Q: The target is UPF0102 protein CO170_02290, from unclassified Candidatus Absconditabacteria.

Target sequence: MNNYLKEIGKLAEELVADHYKRNGHTILERNFTIRGGELDIVAENTDELIFVEVKAVHHTDDLHNYITPTKLSALKKTIEYYLRRHPTRKPIRLDIAFVKGNIIFDIYRNVTNN

Starting nanobody, numbered sequentially along the chain: QVQLQESGGGLVQAGGSLRLSCTASGRTSSVKAMGWFRQAPGKDREFVAAISRFGLITDNAGSVKGRFTISRDNAKNTVYLQMNSLKPEDTAVYYCAADLELRLSDISSYDYWGQGTQVTVSS

A: All structures and binding effects here are computed predictions; none is measured.

Q: What do the nanobody replacements S30->K, S52->T and L100->P do?

A: Predicted affinity decreases sharply, and no reliable pose emerges. In the parent sequence, the best design so far, S30 grazes the target's R89–P91 loop, S52 hydrogen-bonds to target E80, and L100 rests against target R89. Lysine may be repelled by that basic loop, and proline may distort CDR3.

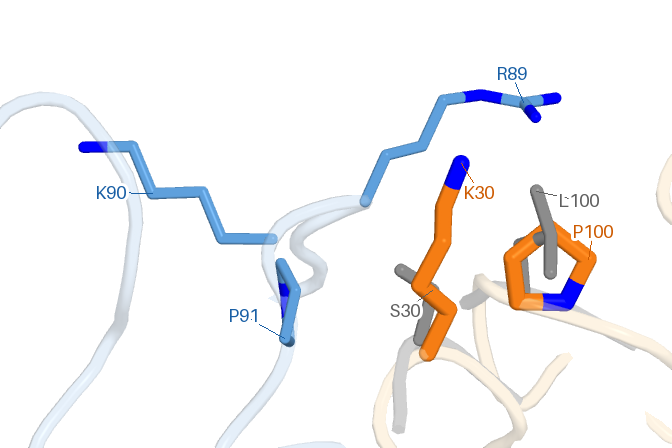
S30->K and L100->P near target R89, K90 and P91, with old side chains gray, new ones orange and target residues blue. In every panel, a dashed line is a polar contact in that particular model; some don't hold up in repeat predictions, and the text doesn't count them.

Q: What about F54->Y and L56->D in CDR2, with R103->K in CDR3?

A: This variant is expected to be a much weaker binder, with no dependable placement. F54 normally lies against target K76, I79, E80 and T112, and L56 against K76 and K77. Both replacements add polarity where nonpolar contact may matter. R103 only skims target P87.

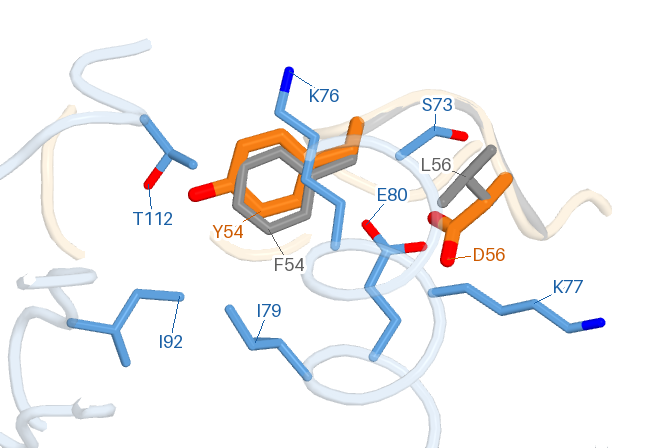
F54->Y and L56->D overlaid on the parent pose, near target K76, K77, I79 and E80.

Q: How does S30->N with S52->P and L100->F fare?

A: It underperforms badly in silico, leaving the pose uncertain. Proline cannot supply S52's hydrogen bond to target E80 and may strain CDR2, while phenylalanine may fit target R89 less well than leucine. Asparagine's effect at the peripheral position 30 is unclear.

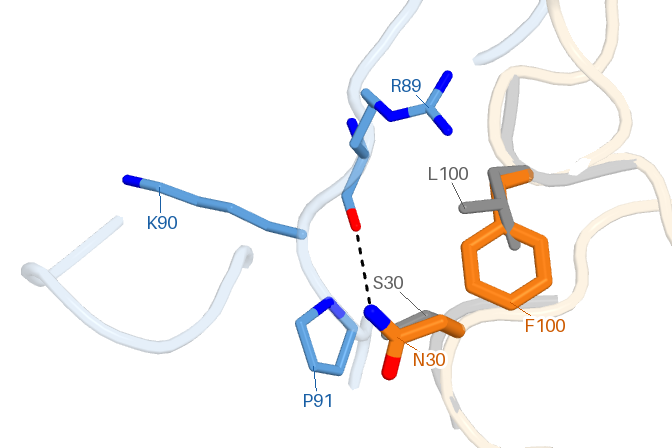
S30->N and L100->F beside target R89, K90 and P91.

Q: And L104->Q with D111->T, both in CDR3?

A: Predicted affinity is lower. D111's salt bridge to target R89 becomes a hydrogen bond from threonine, which suggests the charge helps. Q104 gives up leucine's light touch on target R84, and the backbone of binder L102 loses its bond to that arginine. New contacts with target P91 and N114 apparently do not compensate.

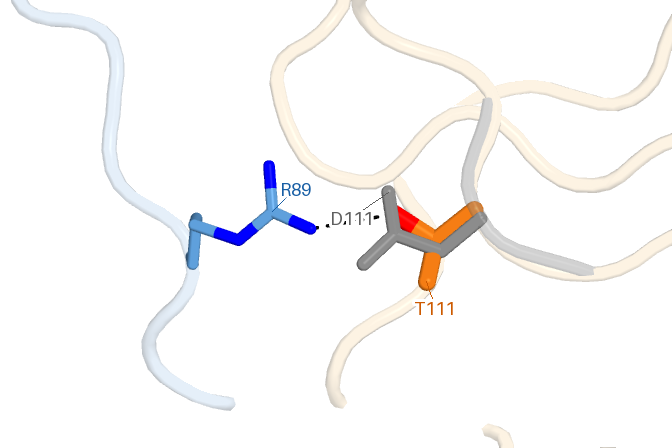
D111->T beside target R89.

Q: What follows from S29->D in CDR1 and L56->N?

A: The pair is predicted to impair binding severely, and no pose is trustworthy. S29 pairs backbone to backbone with target strand residue I92, an arrangement aspartate might disturb. Asparagine offers less nonpolar surface than L56 to the stems of target K76 and K77.

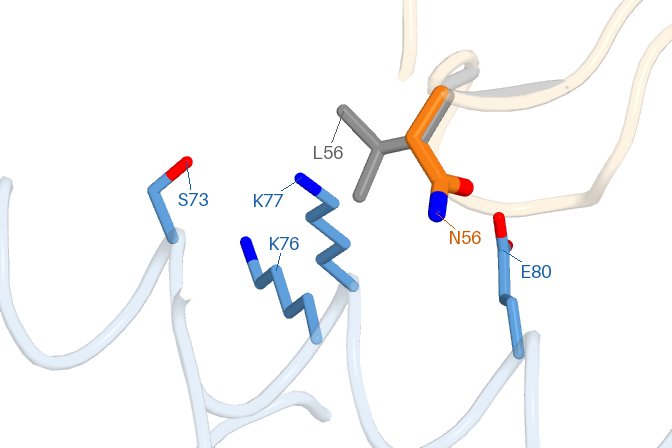
L56->N overlaid on the parent pose, near target S73, K76, K77 and E80.

Q: Suppose F54->Y is paired with D111->A?

A: Predicted affinity decreases greatly, and the nanobody docks differently. Y54 now meets target E7, K10 and L11, while A111 has no lasting contact in place of the R89 salt bridge. Either the added hydroxyl or the lost charge could disfavor the original site.

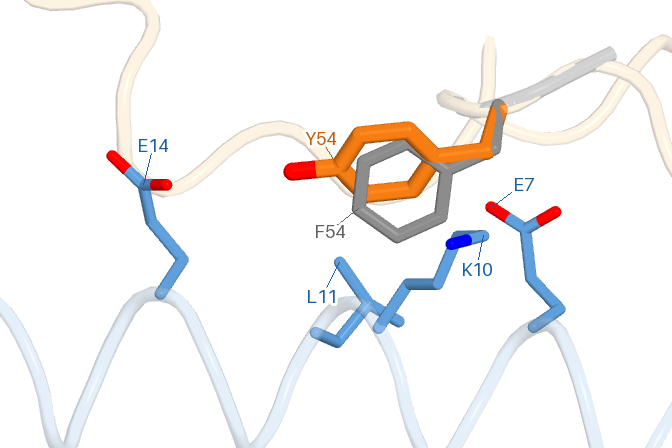
F54->Y near target E7, K10, L11 and E14, with the parent overlaid on the variant's pose.

Q: What is the effect of S29->R, S52->A and F54->Q?

A: A far weaker binder is expected, without a settled pose. Glutamine removes the ring lying against target I79 and its neighbors, alanine removes the hydroxyl that bonds to E80, and arginine adds bulk and charge near I92. Their shares cannot be separated.

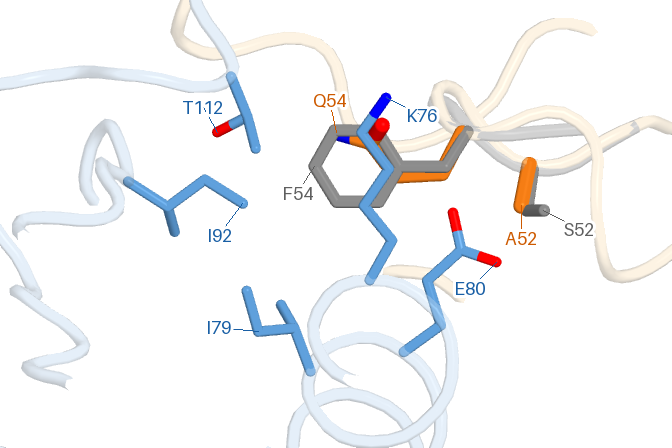
F54->Q and S52->A overlaid on the parent pose, near target K76, I79, E80, I92 and T112.

Q: How about L100->D and L102->Y in CDR3?

A: Predicted affinity is much lower, and the complex is poorly defined. L102 nestles against target helix residues E80, L83 and R84, where tyrosine may be too large. Aspartate might attract target R89, but it sacrifices the nonpolar surface L100 lays against it.

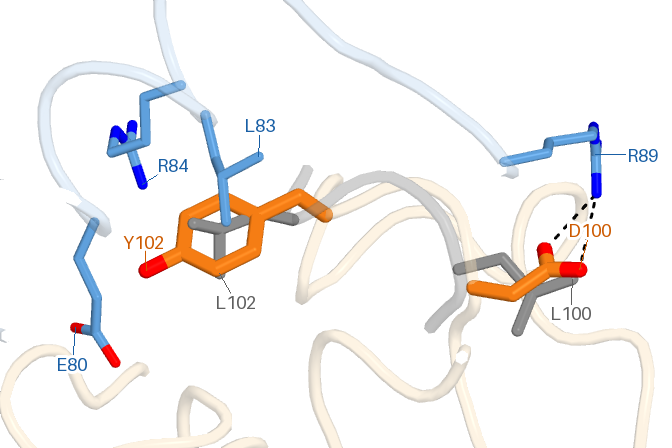
L102->Y and L100->D beside target E80, L83, R84 and R89.

Q: What happens with L56->Y, L102->K and D111->Y?

A: The variant underperforms heavily in silico and finds no convincing pose. Lysine puts a positive charge where L102 meets target L83 and R84, Y111 cannot form the salt bridge to R89, and Y56 may crowd K76 and K77.

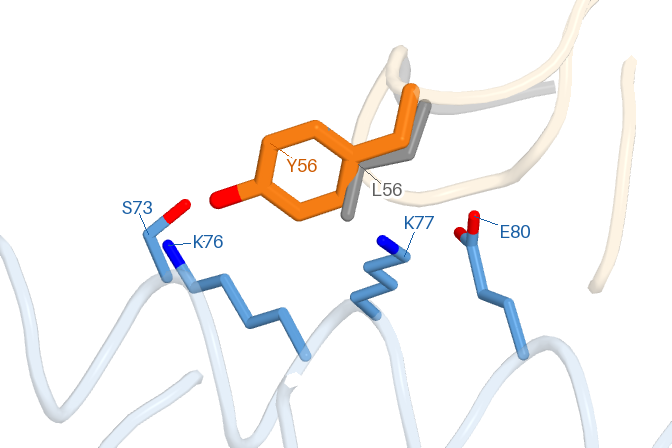
L56->Y overlaid on the parent pose, near target S73, K76, K77 and E80.

Q: And S30->G, F54->I and I57->V?

A: Together they are predicted to impair binding greatly, with no credible placement. Isoleucine is hydrophobic but lacks F54's flat face for the target helix. Valine shortens the side chain touching target E80, and glycine may loosen CDR1.

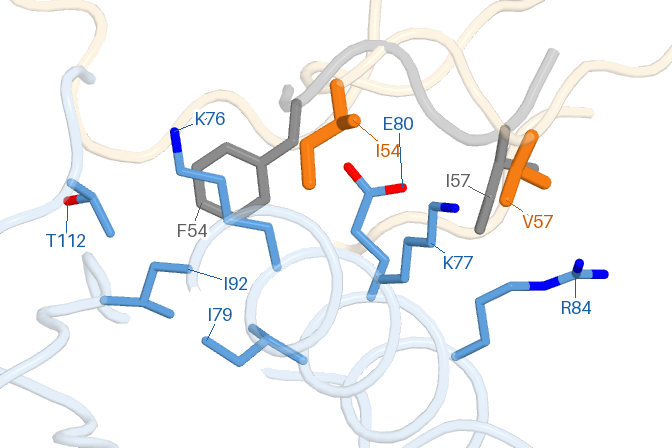
F54->I and I57->V near target K76, K77, I79, E80 and R84.

Q: What comes of S30->D, F54->M and L100->H?

A: Predicted affinity decreases steeply. M54 still touches target K76 and E80 but loses I79 and T112, suggesting it fills the site less well. H100 only brushes target T88 and R89. D30 settles against target P91, but the backbone bonds from binder S29 to I92 and binder R53 to E80 disappear.

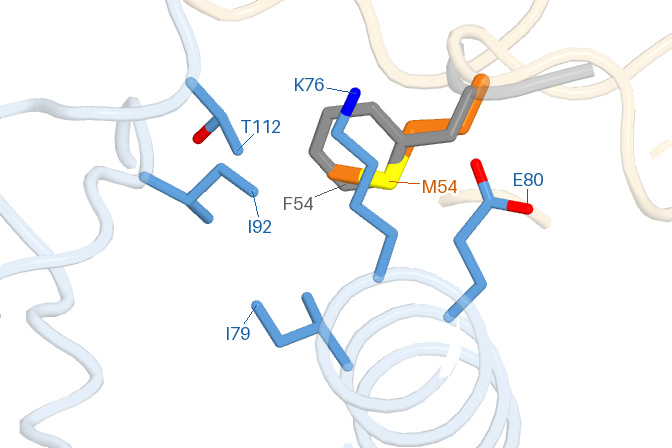
F54->M among target K76, I79, E80, I92 and T112.

Q: What about T28->D, F54->W and E101->L, one in each CDR?

A: Predicted affinity increases, and this variant becomes the parent sequence. W54 keeps phenylalanine's contacts using a larger ring. L101 trades a salt bridge to target R89 for packing along P87, T88 and R89, while D28 loses threonine's faint contact with N114. Binder L56 now reaches target E80 and S108's backbone bonds to R89, though R53's bond to E80 goes. Broader nonpolar contact is a plausible cause, but no replacement is isolated.

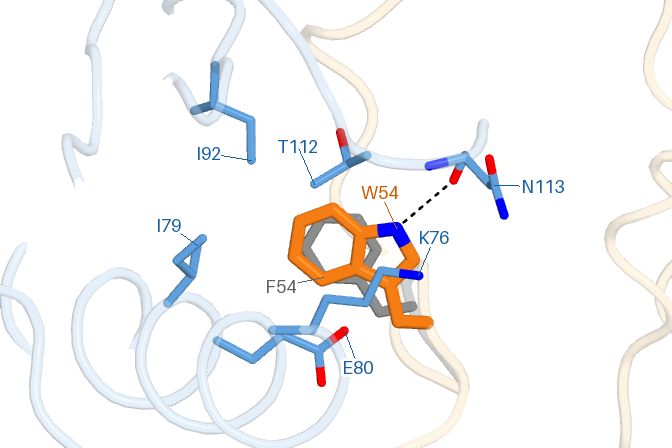
F54->W among target K76, I79, E80, I92, T112 and N113.

Q: How do W54->E and G55->K fare in CDR2?

A: Predicted affinity is far lower, with no reliable pose. Glutamate strips away the ring and puts a negative charge near target E80. Lysine replaces a glycine that only grazes E80 but may help the loop turn.

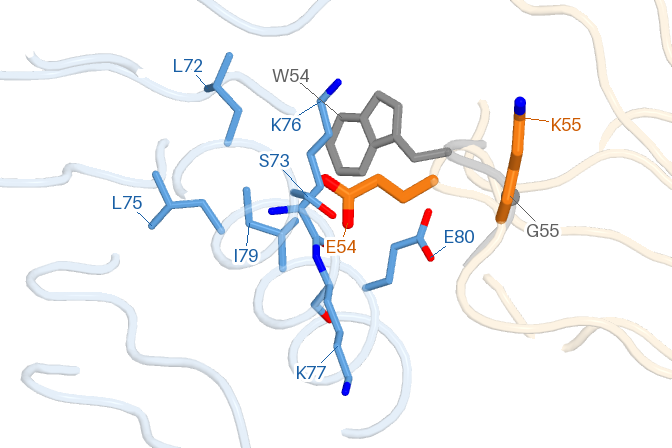
W54->E and G55->K overlaid on the parent pose, near target K76, K77, I79 and E80.

Q: And G55->K with L101->D?

A: This is expected to be a weaker binder. K55, like glycine, hardly contacts target E80. D101 forms a salt bridge and a hydrogen bond with target R89 but gives up packing on P87 and T88. CDR2 gains backbone bonds to E80, while binder L56 leaves target K76. Leucine's wider coverage may outweigh a charge pair, though K55 could share the blame.

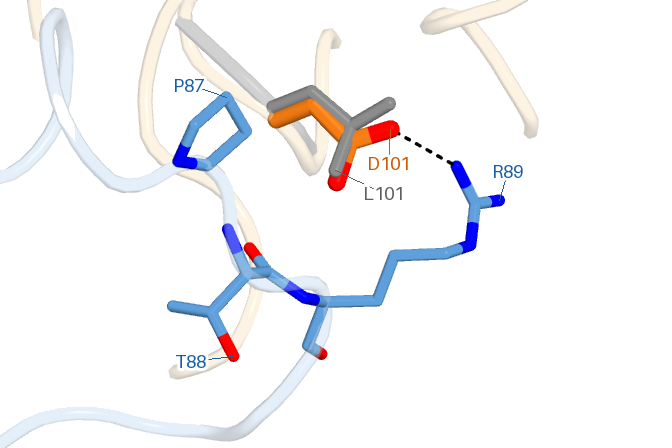
L101->D beside target P87, T88 and R89.

Q: What do S52->D and L56->E do?

A: The variant underperforms in silico. D52 replaces a hydrogen bond to target E80 with a nearby like charge, a likely penalty, and binder W54 loses its backbone bond to E80 while gaining contact with I92. E56 stays against target K76 and K77 and hydrogen-bonds to S73, but no longer packs against E80.

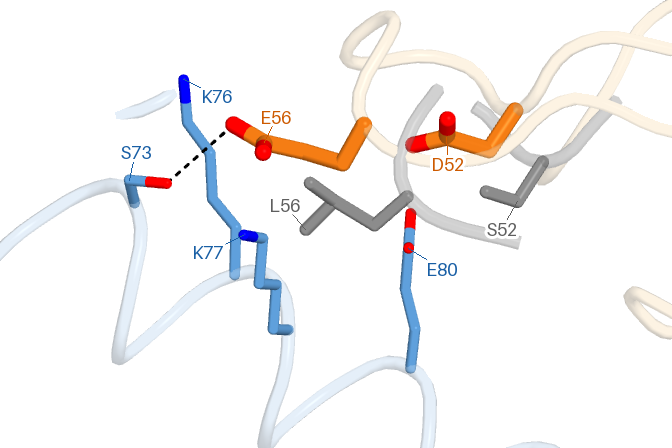
L56->E and S52->D near target S73, K76, K77 and E80.

Q: What about S52->H, W54->V and I57->Y?

A: Predicted affinity decreases drastically, and the pose is unresolved. Valine covers much less of the target helix than tryptophan. Histidine and tyrosine may be too bulky where S52 meets target E80 and I57 meets E80 and Y81.

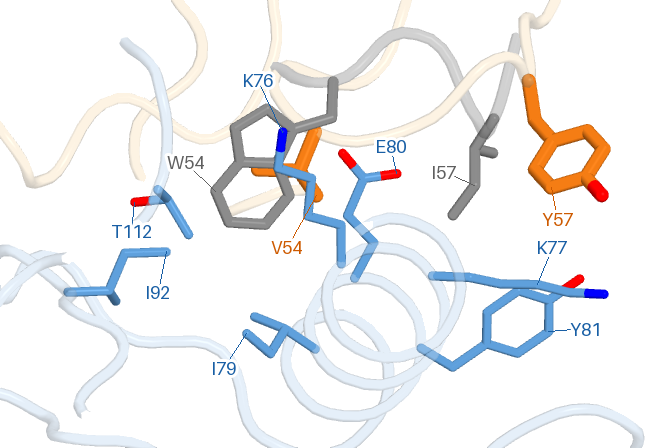
W54->V and I57->Y overlaid on the parent pose, near target K76, I79, E80 and Y81.

Q: How does S52->N with G55->P turn out?

A: It is predicted to impair binding markedly, with no dependable placement. Both positions lie by target E80. Asparagine needs more room than serine, and proline restricts a backbone that glycine leaves flexible, so CDR2 may lose its shape.

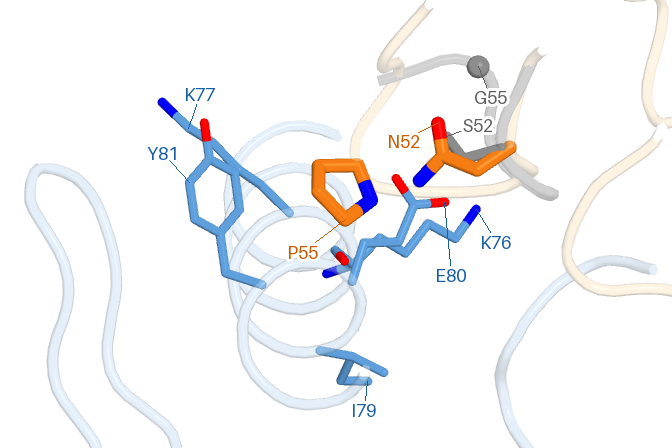
G55->P and S52->N overlaid on the parent pose, near target K76, K77, E80 and Y81.

Q: And S52->G with R103->Q?

A: This variant outperforms the parent sequence in silico and takes its place. In the outgoing parent, R103 bonds to the backbone of target R84 but sits near its positive charge. Q103 keeps the bond without that likely repulsion. G52 gives up the hydrogen bond to target E80, so that bond appears dispensable here. Binder W54 gains contact with target I92, while its backbone bond and L56's packing with E80 vanish. Either replacement could drive the gain.

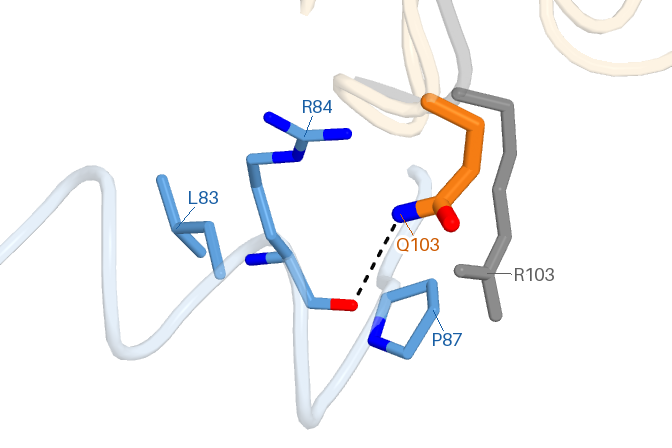
R103->Q beside target L83, R84 and P87.

Q: What is the effect of K32->T in CDR1 and L104->G?

A: Predicted affinity is much lower. K32 reaches the backbone of target T88 and K90, whereas threonine, probably too short, makes no lasting contact. Glycine removes L104's packing against target R84. Binder S30 and Q103 also lose their bonds to the target backbone, and L102 leaves E80, despite renewed CDR2 contacts with that glutamate.

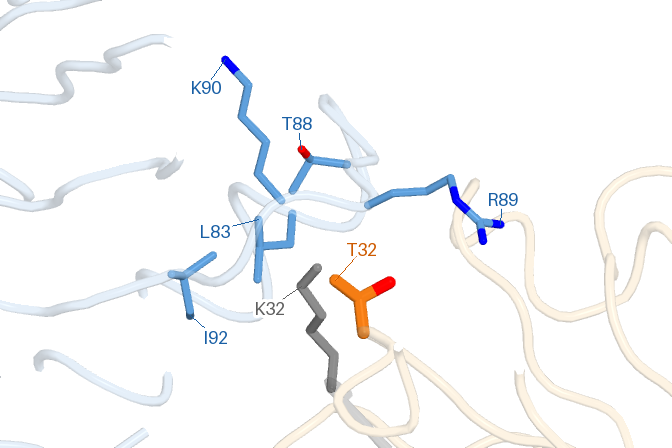
K32->T near target L83, T88, R89, K90 and I92.

Q: Which design is best overall?

A: The one carrying T28->D, S52->G, F54->W, E101->L and R103->Q. Its predicted affinity is higher than the starting nanobody's, and its interface is modelled with confidence.

Its sequence: QVQLQESGGGLVQAGGSLRLSCTASGRDSSVKAMGWFRQAPGKDREFVAAIGRWGLITDNAGSVKGRFTISRDNAKNTVYLQMNSLKPEDTAVYYCAADLLLQLSDISSYDYWGQGTQVTVSS

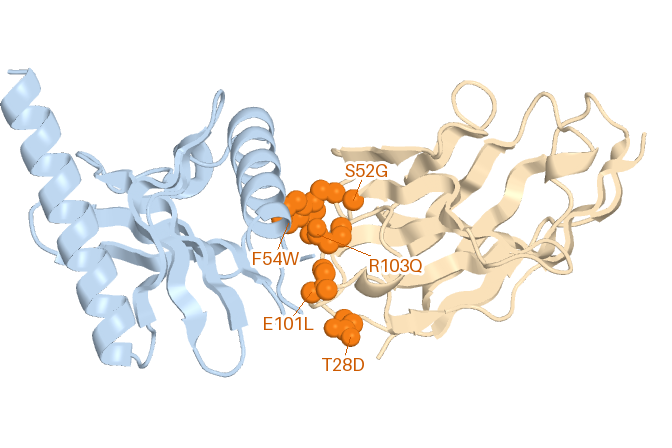
The whole final complex, with the target pale blue, the binder pale orange and side chains that differ from the start as orange spheres.

Q: What does this target want from a binder?

A: The predictions favor nonpolar cover for the target's K76–R84 helix: tryptophan at binder position 54, also reaching target I92 and T112, and leucines at 56, 102 and 104. Along the target's P87–K90 loop, they favor leucines at binder 100 and 101, K32 bonding to the backbone, and D111 pairing with R89. A small residue suits 52, and a neutral hydrogen-bond donor suits 103.

They disfavor like charges beside target E80 or R84, proline in these binder loops, and trading away K32, D111 or the contact leucines. At 54, every variant without phenylalanine or tryptophan does worse, even with tyrosine. Because the replacements always come in groups, each of these preferences remains an inference.